The target was dihydroneopterin aldolase from Hyphomicrobiales, and the binder was a 75-residue minibinder.

Target sequence: MNDVADKTMPRKGKQENAGGSAGVEAPRRDVIFVRDYVLDCEIGVYTNEKGVTQRVRISVDVEIDATDEALNDDIAHTFDYDVIINGVRDVALNGHINLTETIAEEIAAHCLAHPRAHLVKVKVEKLDKAPGSVGVEIVRQRVGS

Starting binder, the first reference: QSLFDAMVRALILLTEYEKTGDEESTREEIVEAYEAAGASRADAEKVAAVFIKLAKNPNKWKVSRYLRSVRKALQ

The two are predicted to dock like this:
Amino acid sequence: MNDVADKTMPRKGKQENAGGSAGVEAPRRDVIFVRDYVLDCEIGVYTNEKGVTQRVRISVDVEIDATDEALNDDIAHTFDYDVIINGVRDVALNGHINLTETIAEEIAAHCLAHPRAHLVKVKVEKLDKAPGSVGVEIVRQRVGS
Amino acid sequence: QSLFDAMVRALILLTEYEKTGDEESTREEIVEAYEAAGASRADAEKVAAVFIKLAKNPNKWKVSRYLRSVRKALQ
């Protein structure tokens, strides 16, 4: 019992040929979301839309880092769906907006201003215009993430 | 860089401003972000002034107030 087991591993050839297979591990991302949140929103460019509300359905998906959740079995002040809900309510219930795209961009900026948010997808649908829905879906990323 | 990217950057900088109180540095960084997004120096300075003015009166629902005030200032 003289030696610790020899740790030399003769694997150079495999490492050279596996440049893509065992490369840098991609950042693990989870998605926190609020989907199909219906609000009465003052929206639209037409005169008959001013001063009245329409049903709007908003869905938001935010990609965040997937670290720490096993070590934090407690509610921490981190990015969670309450951030999304508060942003949606702030934007959708705070006066008249002309375009669904404007709602989507304001919600996206709200989410991305939080330190853990890397990418956001926002869908805004007007529900009262047609048998289905009409609207916009945008994807925005935080620069440098 | 886009105007959207500048807008997000400015919001992040205002969060830092709330902690540091460093108004001059924050204003300068917002100007740089909007210039990088293609705004003129004059417009970037208007935008930064609006963000700083609103940050001095923070409230719980401030994101929409910031963004709409900035949009109006650039019209």

The structures and the outcomes reported here were both computed; no affinity was measured, and whether any of these designs binds is unknown.

The first mutant carried E16R, S25A and V63S. In the reference, binder residues E16 (helix 1) and S25 (helix 2) had no steady target contact, while V63, at the start of helix 4, lay against target H110. Predicted binding was greatly reduced, and the reference was kept. The model gave no reliable pose, so no new contacts could be read. Serine is smaller and more polar than valine, which may have cost contact at H110, but the three substitutions were not separated.

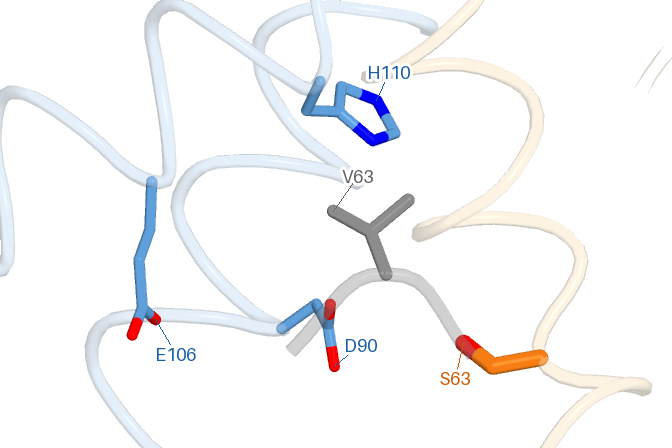
Close-up of V63S laid onto the earlier design's pose, with the old side chain in gray, the new one in orange and target residues D90, E106 and H110 in blue. Throughout, dashed lines are the polar contacts of just the one model drawn; the text counts only contacts that most of the models share.

The second mutant combined L11K, S64K and L67V. Binder L11 (helix 1) sat against target A109 and A113. On helix 4, S64 hydrogen-bonded to D90 through its backbone and to D90 and N94 through its side chain, and L67 covered E106. The modelled interaction became far weaker, leaving the reference in place, and the binding pose was again unreliable. One likely factor was L11K, which put a charge where a greasy side chain had met two alanines.

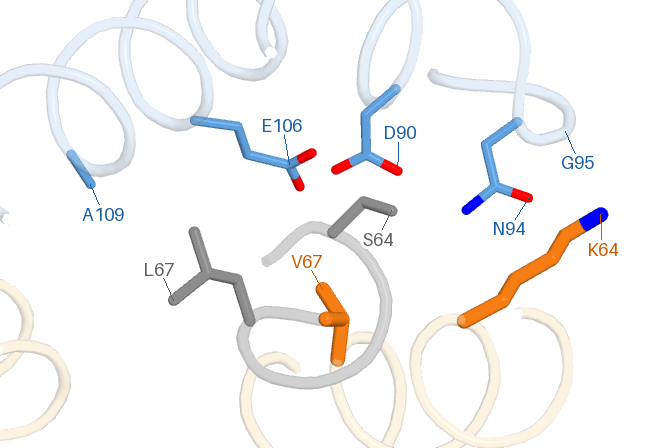
Close-up of S64K and L67V laid onto the earlier design's pose, with target residues D90, N94, G95, E106 and A109.

Next came F4W with V63T. Binder F4, near the start of helix 1, touched a broad patch of the target: E105, A108, A109, L112 and R140. V63 again faced H110. This mutant was predicted to weaken binding severely, and the reference stood. Yet W4 kept every contact of F4 and added a hydrogen bond to E105, while T63 gained one to H110. The contacts therefore do not explain the loss; the larger indole may have fitted poorly.

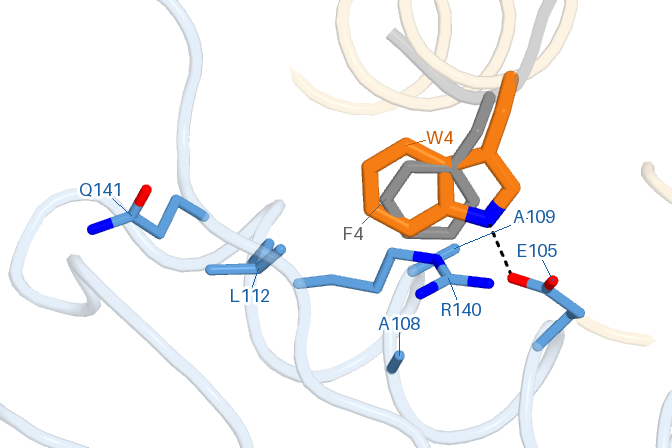
Close-up of F4W, with target residues E105, A108, A109, L112, R140 and Q141.

The following mutant held D5M, L11F and R68I. Binder D5 (helix 1) touched target V143, and L11 met A109 and A113. R68, in helix 4, reached the backbones of V91 and N94 with side-chain hydrogen bonds, lay on I97 and E106, and formed a salt bridge with E106. Predicted affinity decreased sharply, so the reference was unchanged. No trustworthy pose emerged. Isoleucine cannot form a salt bridge, which probably contributed.

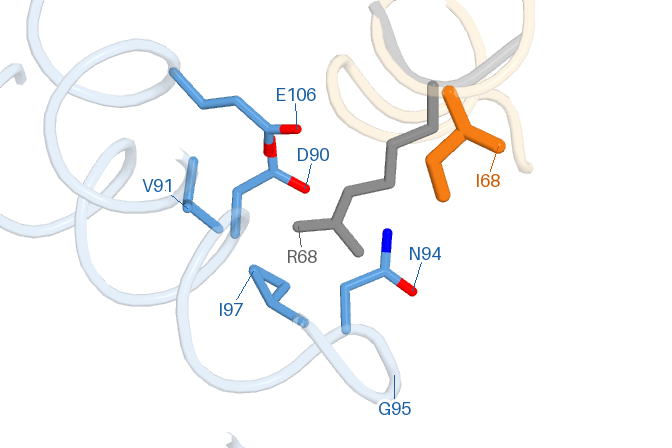
Close-up of R68I laid onto the earlier design's pose, with target residues D90, V91, N94, G95, I97 and E106.

S64Y, R68Q and R71K were then tested together, all on helix 4. S64 bonded to D90 and N94, R68 held the V91, N94 and E106 network, and R71 made a second salt bridge with E106. The modelled interaction was much weaker than the reference, which was retained, and the pose was uncertain. R71K preserved positive charge, but R68Q removed it opposite E106, a plausible part of the loss.

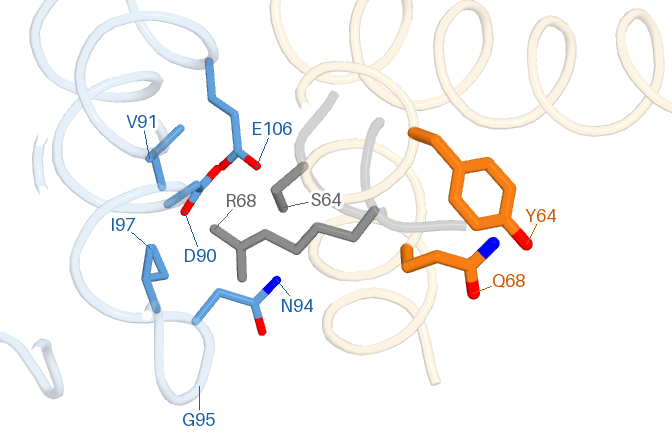
Close-up of R68Q and S64Y, with target residues D90, V91, N94, G95, I97 and E106.

Another mutant joined D5P, I12E and R68Y. D5 touched V143, I12 (helix 1) rested on A113, and R68 made the contacts already described. Predicted binding was again greatly reduced and the reference remained, with no dependable pose to inspect. Several causes were possible: proline disfavors helices, glutamate put charge at a nonpolar contact, and tyrosine lacked the arginine's charge.

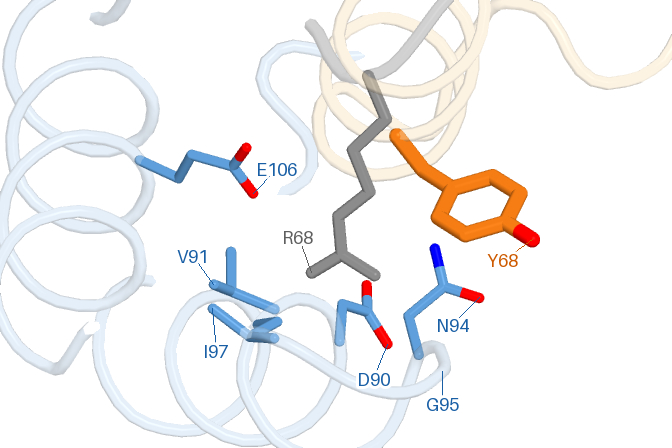
Close-up of R68Y, with target residues D90, V91, N94, G95, I97 and E106.

The next mutant paired T15K in helix 1 with Y66T in helix 4. Neither T15 nor Y66 had a steady contact with the target. This pair was predicted to strengthen binding, and it became the new reference. K15 now lay against target A113, while T66 still made no steady contact. The longer lysine side chain probably allowed the added reach, though the share owed to Y66T is unknown.

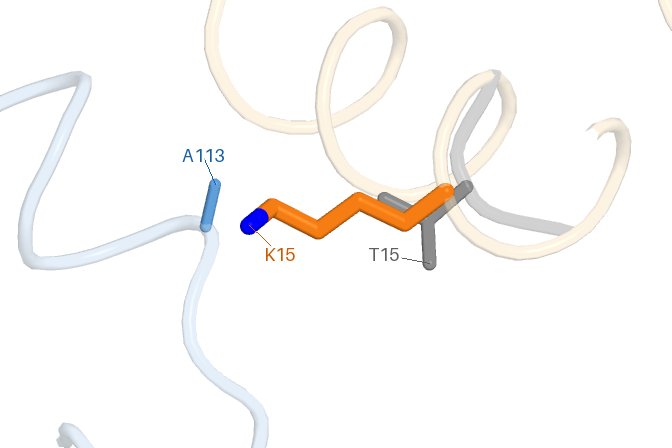
Close-up of T15K, with target residue A113.

Q1W and L67Y were introduced into this new reference. Q1, in the loop before helix 1, only grazed target V143, whereas L67 covered E106 from helix 4. Predicted affinity fell steeply, and the reference was kept. The pose was not reliable. Both new residues were large and aromatic, so crowding is a reasonable suspicion, but neither was tested alone.

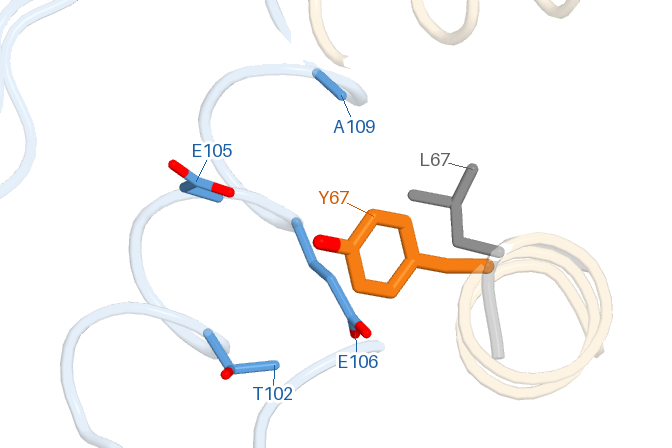
Close-up of L67Y laid onto the earlier design's pose, with target residues T102, E105, E106 and A109.

A42E, V63T and S64A were combined next. A42, in helix 3, had no steady target contact; V63 lay on H110; and S64 hydrogen-bonded to D90 through both its backbone and its side chain, also touching V91. The modelled interaction got stronger, and this mutant became the reference. T63 kept its place on H110 and added a hydrogen bond there. A64 gave up the side-chain bonds but preserved the backbone bond to D90. Threonine's hydroxyl may have helped, although the gain cannot be assigned to one substitution.

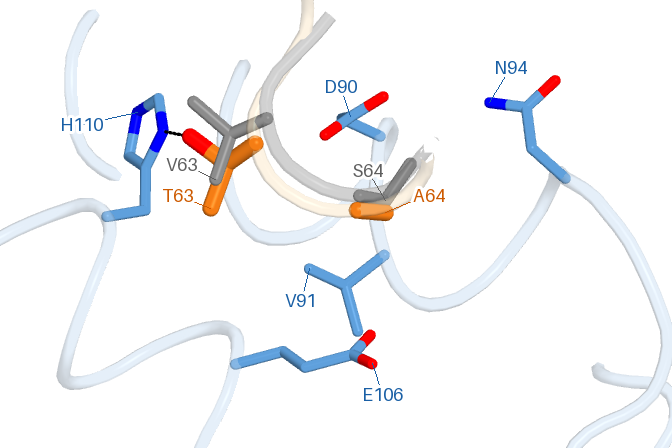
Close-up of S64A and V63T, with target residues D90, V91, N94, E106 and H110.

The next substitutions, D5E and V8I, were both small changes in helix 1. D5 touched V143, and V8 lay against A109 and L112. Even so, predicted binding was greatly reduced and the reference held. E5 still met V143, and I8 still met A109 and L112, so the listed contacts do not account for the result. Each new side chain was one carbon larger, which may have disturbed a close fit.

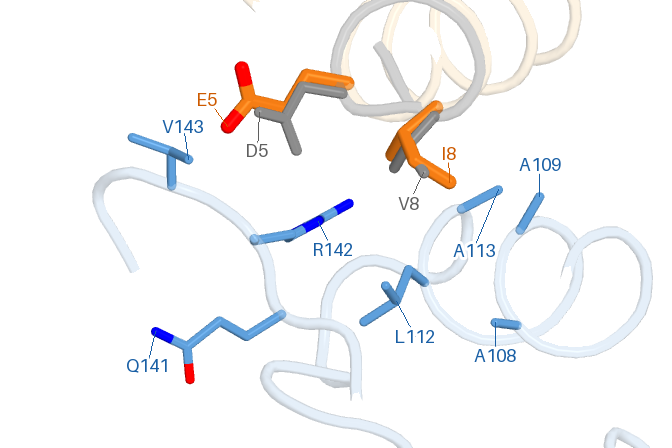
Close-up of V8I and D5E, with target residues A108, A109, L112, A113, Q141, R142 and V143.

F4L, V8P and L11Y altered three helix 1 residues at once. F4 covered the patch from E105 to L112 plus R140, V8 met A109 and L112, and L11 met A109 and A113. The mutant was predicted to bind far more weakly, and the reference was not replaced. No confident arrangement was found. Proline's poor fit within a helix is one likely reason among the three changes.

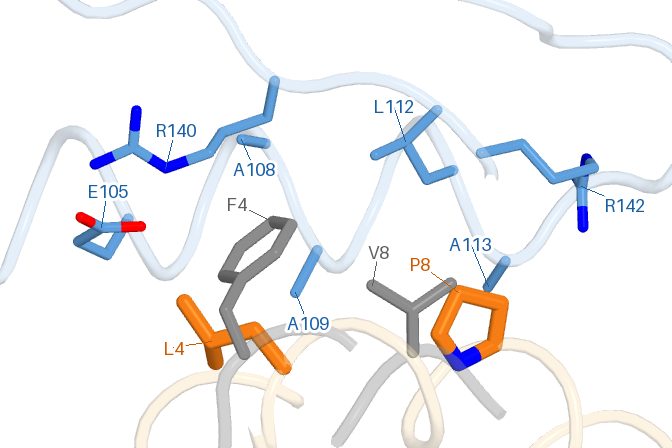
Close-up of F4L and V8P, with target residues E105, A108, A109, L112, A113, R140 and R142.

K15E was then combined with L67Y. K15 lay on target A113, and L67 on E106. The modelled interaction weakened greatly, so the reference carried on, and the pose could not be trusted. L67Y had now accompanied large losses with two different partners, which suggests that tyrosine was a poor replacement for leucine beside E106, without proving it.

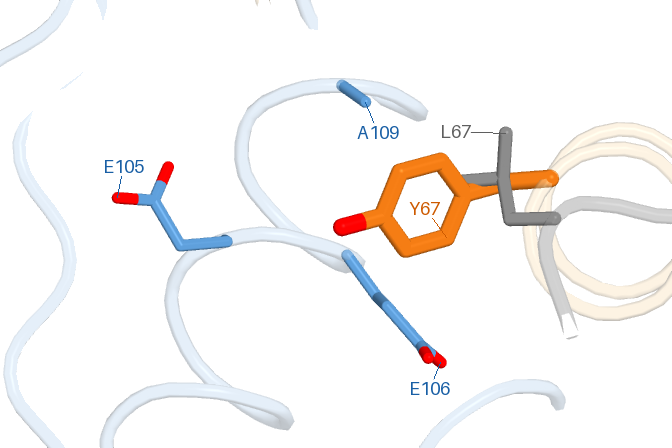
Close-up of L67Y, with target residues E105, E106 and A109.

The next mutant contained L14A, K62S and R65K. L14 (helix 1) and R65 (helix 4) had no steady target contact, while K62, in the loop before helix 4, lay against D90. Predicted binding was improved, and this mutant became the reference. S62 hydrogen-bonded to D90, and K65 grazed N94. Elsewhere, K15 gained a hydrogen bond to H114, and the backbone of T63 gained one to D90. The small, polar serine appeared to suit D90, but the three changes were not separated.

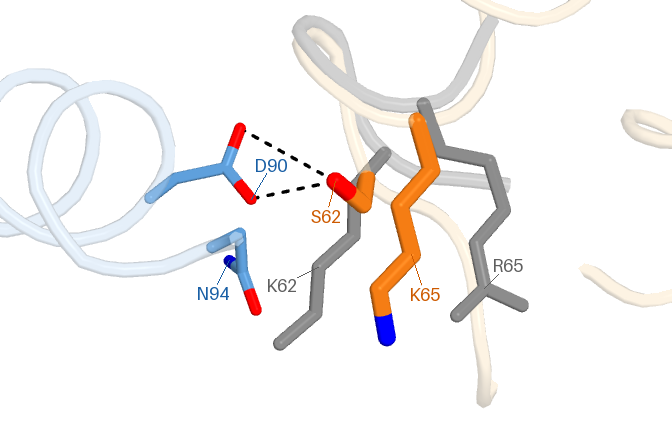
Close-up of K62S and R65K, with target residues D90 and N94.

S62A and A64Y were placed in the improved reference. S62 hydrogen-bonded to D90; A64 bonded to D90 through its backbone and touched D90 and V91. Predicted affinity decreased sharply, and the reference stayed. A62 lost steady contact, and Y64 touched D90, V91 and N94 without the backbone bond. The bonds from K15 to H114 and from the T63 backbone to D90 also disappeared. Alanine has no side-chain hydrogen-bonding group, and tyrosine's bulk may have shifted the local fit.

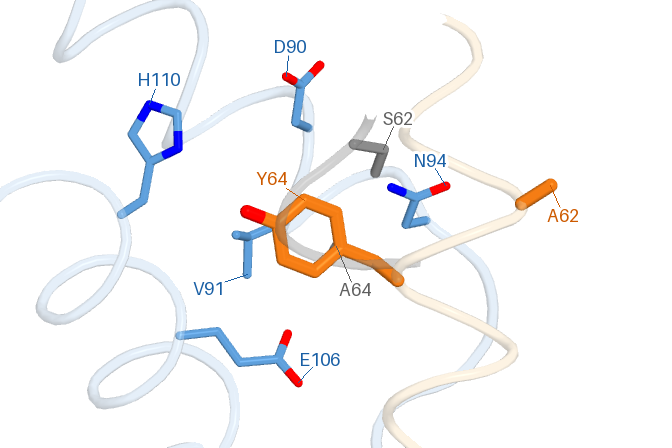
Close-up of A64Y and S62A, with target residues D90, V91, N94, E106 and H110.

K15Y and A64E followed. K15 hydrogen-bonded to H114, and A64 kept its backbone bond to D90. The mutant was predicted to weaken binding severely, leaving the reference intact. Y15 only brushed A113, and E64 touched D90 and V91 but lost the backbone bond. R68 also lost its hydrogen bond to the V91 backbone and its packing against I97 and E106, while M7 newly touched A109. Placing glutamate beside D90 probably introduced charge repulsion.

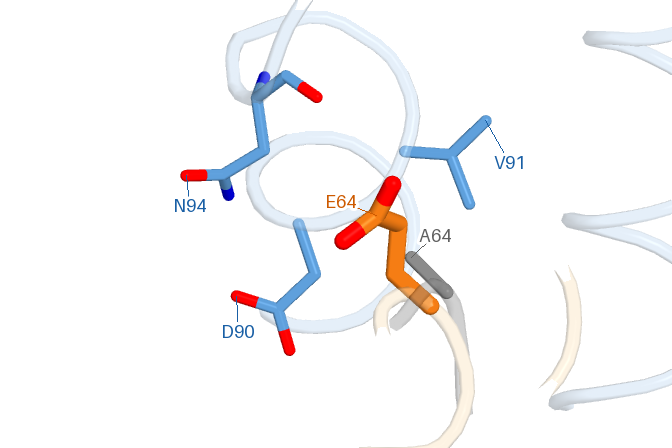
Close-up of A64E, with the old binder laid onto the new pose and target residues D90, V91 and N94.

L11A, S62Y and R68V were tried together. L11 filled the space against A109 and A113, S62 bonded to D90, and R68 held V91, N94, I97 and E106. The modelled interaction was weaker, though not by the widest margin seen so far, and the reference was kept. A11 only skimmed A113, Y62 made no steady contact, and V68 retained only packing on V91. New contacts from M7 to A109 and E106, and from A64 to G87, did not compensate for these losses or for the missing hydrogen bonds of K15 and T63. Valine's lack of charge explains the lost salt bridge.

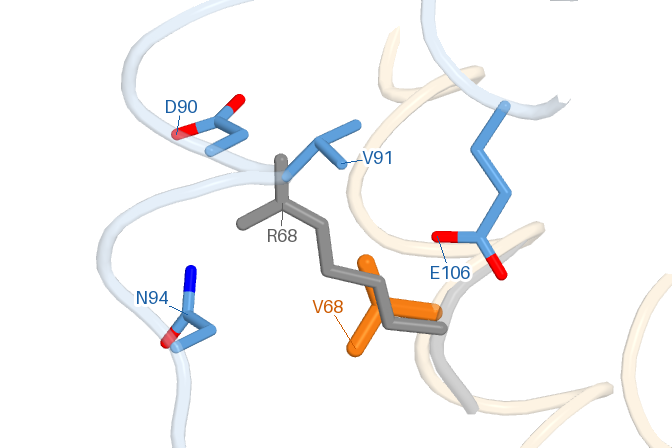
Close-up of R68V, with the old binder laid onto the new pose and target residues D90, V91, N94 and E106.

Another mutant carried F4Y, V8L and S62I. F4 and V8 formed nonpolar contacts on helix 1, and S62 bonded to D90. Predicted binding dropped by a large margin, and the reference persisted. With no reliable pose, the contacts could not be compared. Isoleucine could not replace serine's side-chain hydrogen bond, but the two helix 1 changes may have mattered as much.

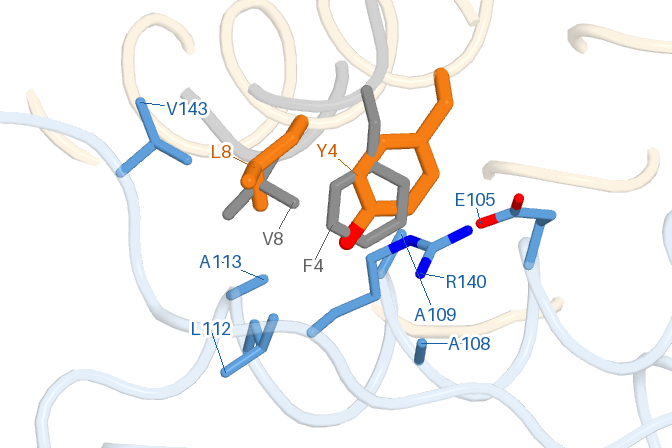
Close-up of F4Y and V8L, with target residues E105, A108, A109, L112, A113, R140 and V143.

D5I was paired with A64F. D5 touched V143, and the small A64 sat by D90 and V91. This mutant was predicted to weaken binding plainly, and the reference remained. I5 still met V143. F64 spread across G87, D90, V91, N94, E106, I107 and H110, but its backbone bond to D90 was gone, as were the bonds from S62 and the T63 backbone to D90 and from K15 to H114. The large ring probably gained surface contact at the expense of this polar network.

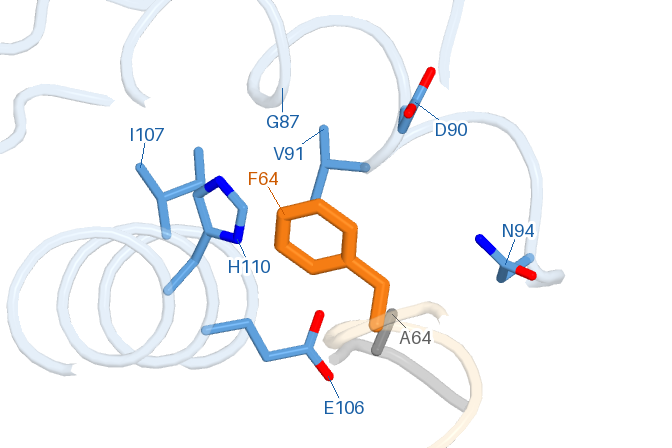
Close-up of A64F, with target residues G87, D90, V91, N94, E106, I107 and H110.

F4L and A64S were also combined. F4 covered E105, A108, A109, L112 and R140, and A64 made its backbone bond to D90. Predicted affinity again decreased greatly, so the reference was not displaced. L4 reached only A109 and R140. S64 kept the backbone bond and its contact with D90, but not the contact with V91, and R68 no longer lay on E106. Leucine's smaller, nonaromatic side chain probably covered the patch less well.

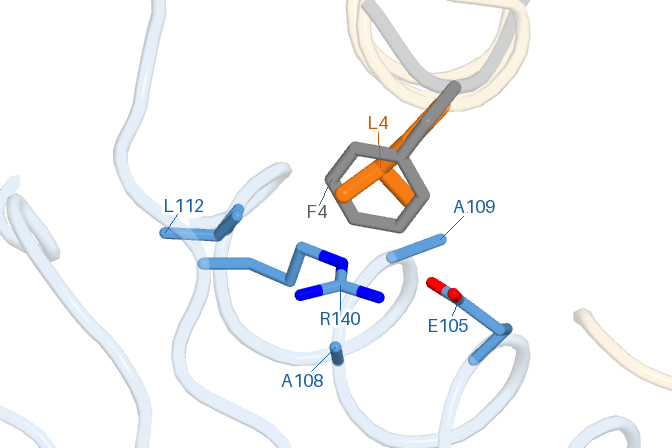
Close-up of F4L, with target residues E105, A108, A109, L112 and R140.

The overall best was therefore the L14A, K62S and R65K mutant, which also carried T15K, Y66T, A42E, V63T and S64A. Its predicted binding was far stronger than that of the starting design.

Final design: QSLFDAMVRALILAKEYEKTGDEESTREEIVEAYEAAGASREDAEKVAAVFIKLAKNPNKWSTAKTLRSVRKALQ

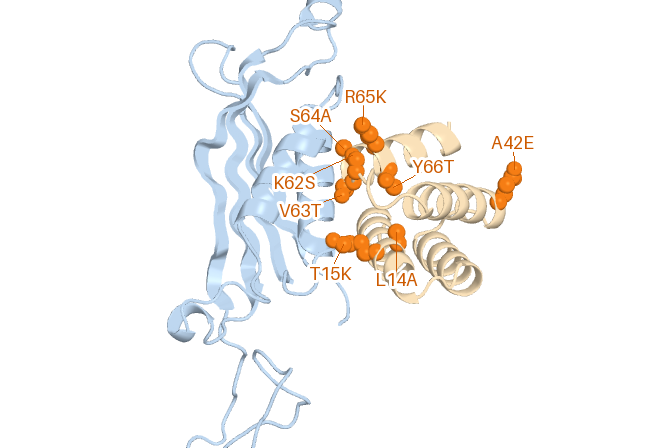
The whole final complex, with the target in pale blue, the binder in pale orange and the side chains that differ from the start shown as orange spheres.

The predictions favored a binder that met this target with two helices. On helix 1, F4, V8, L11 and I12 supplied nonpolar contacts to the target's A108, A109, L112 and A113, with F4 also reaching E105 and R140. Every replacement tried at these positions came with a weaker prediction, including close relatives such as V8I and F4Y, although always alongside other changes. Keeping D5 near V143 was likewise favored, for reasons the contacts left unclear. At position 15, lysine was the favored choice, and it bonded to H114 in the final model.

On helix 4, R68 and R71 placed positive charge at target E106, and R68 also bonded to the backbones of V91 and N94. All four uncharged replacements of R68 accompanied losses; R71 was tested only as lysine, in a mixed mutant. L67 also seemed best left as leucine. Around D90, the predictions favored small residues: serine at 62, threonine at 63 and alanine at 64, where the backbone could bond to D90. Large or charged side chains at 64 are best avoided, as is acidic charge near D90. More contact alone was not a reliable guide, since F4W and A64F both added contacts in mutants that were predicted to bind less well.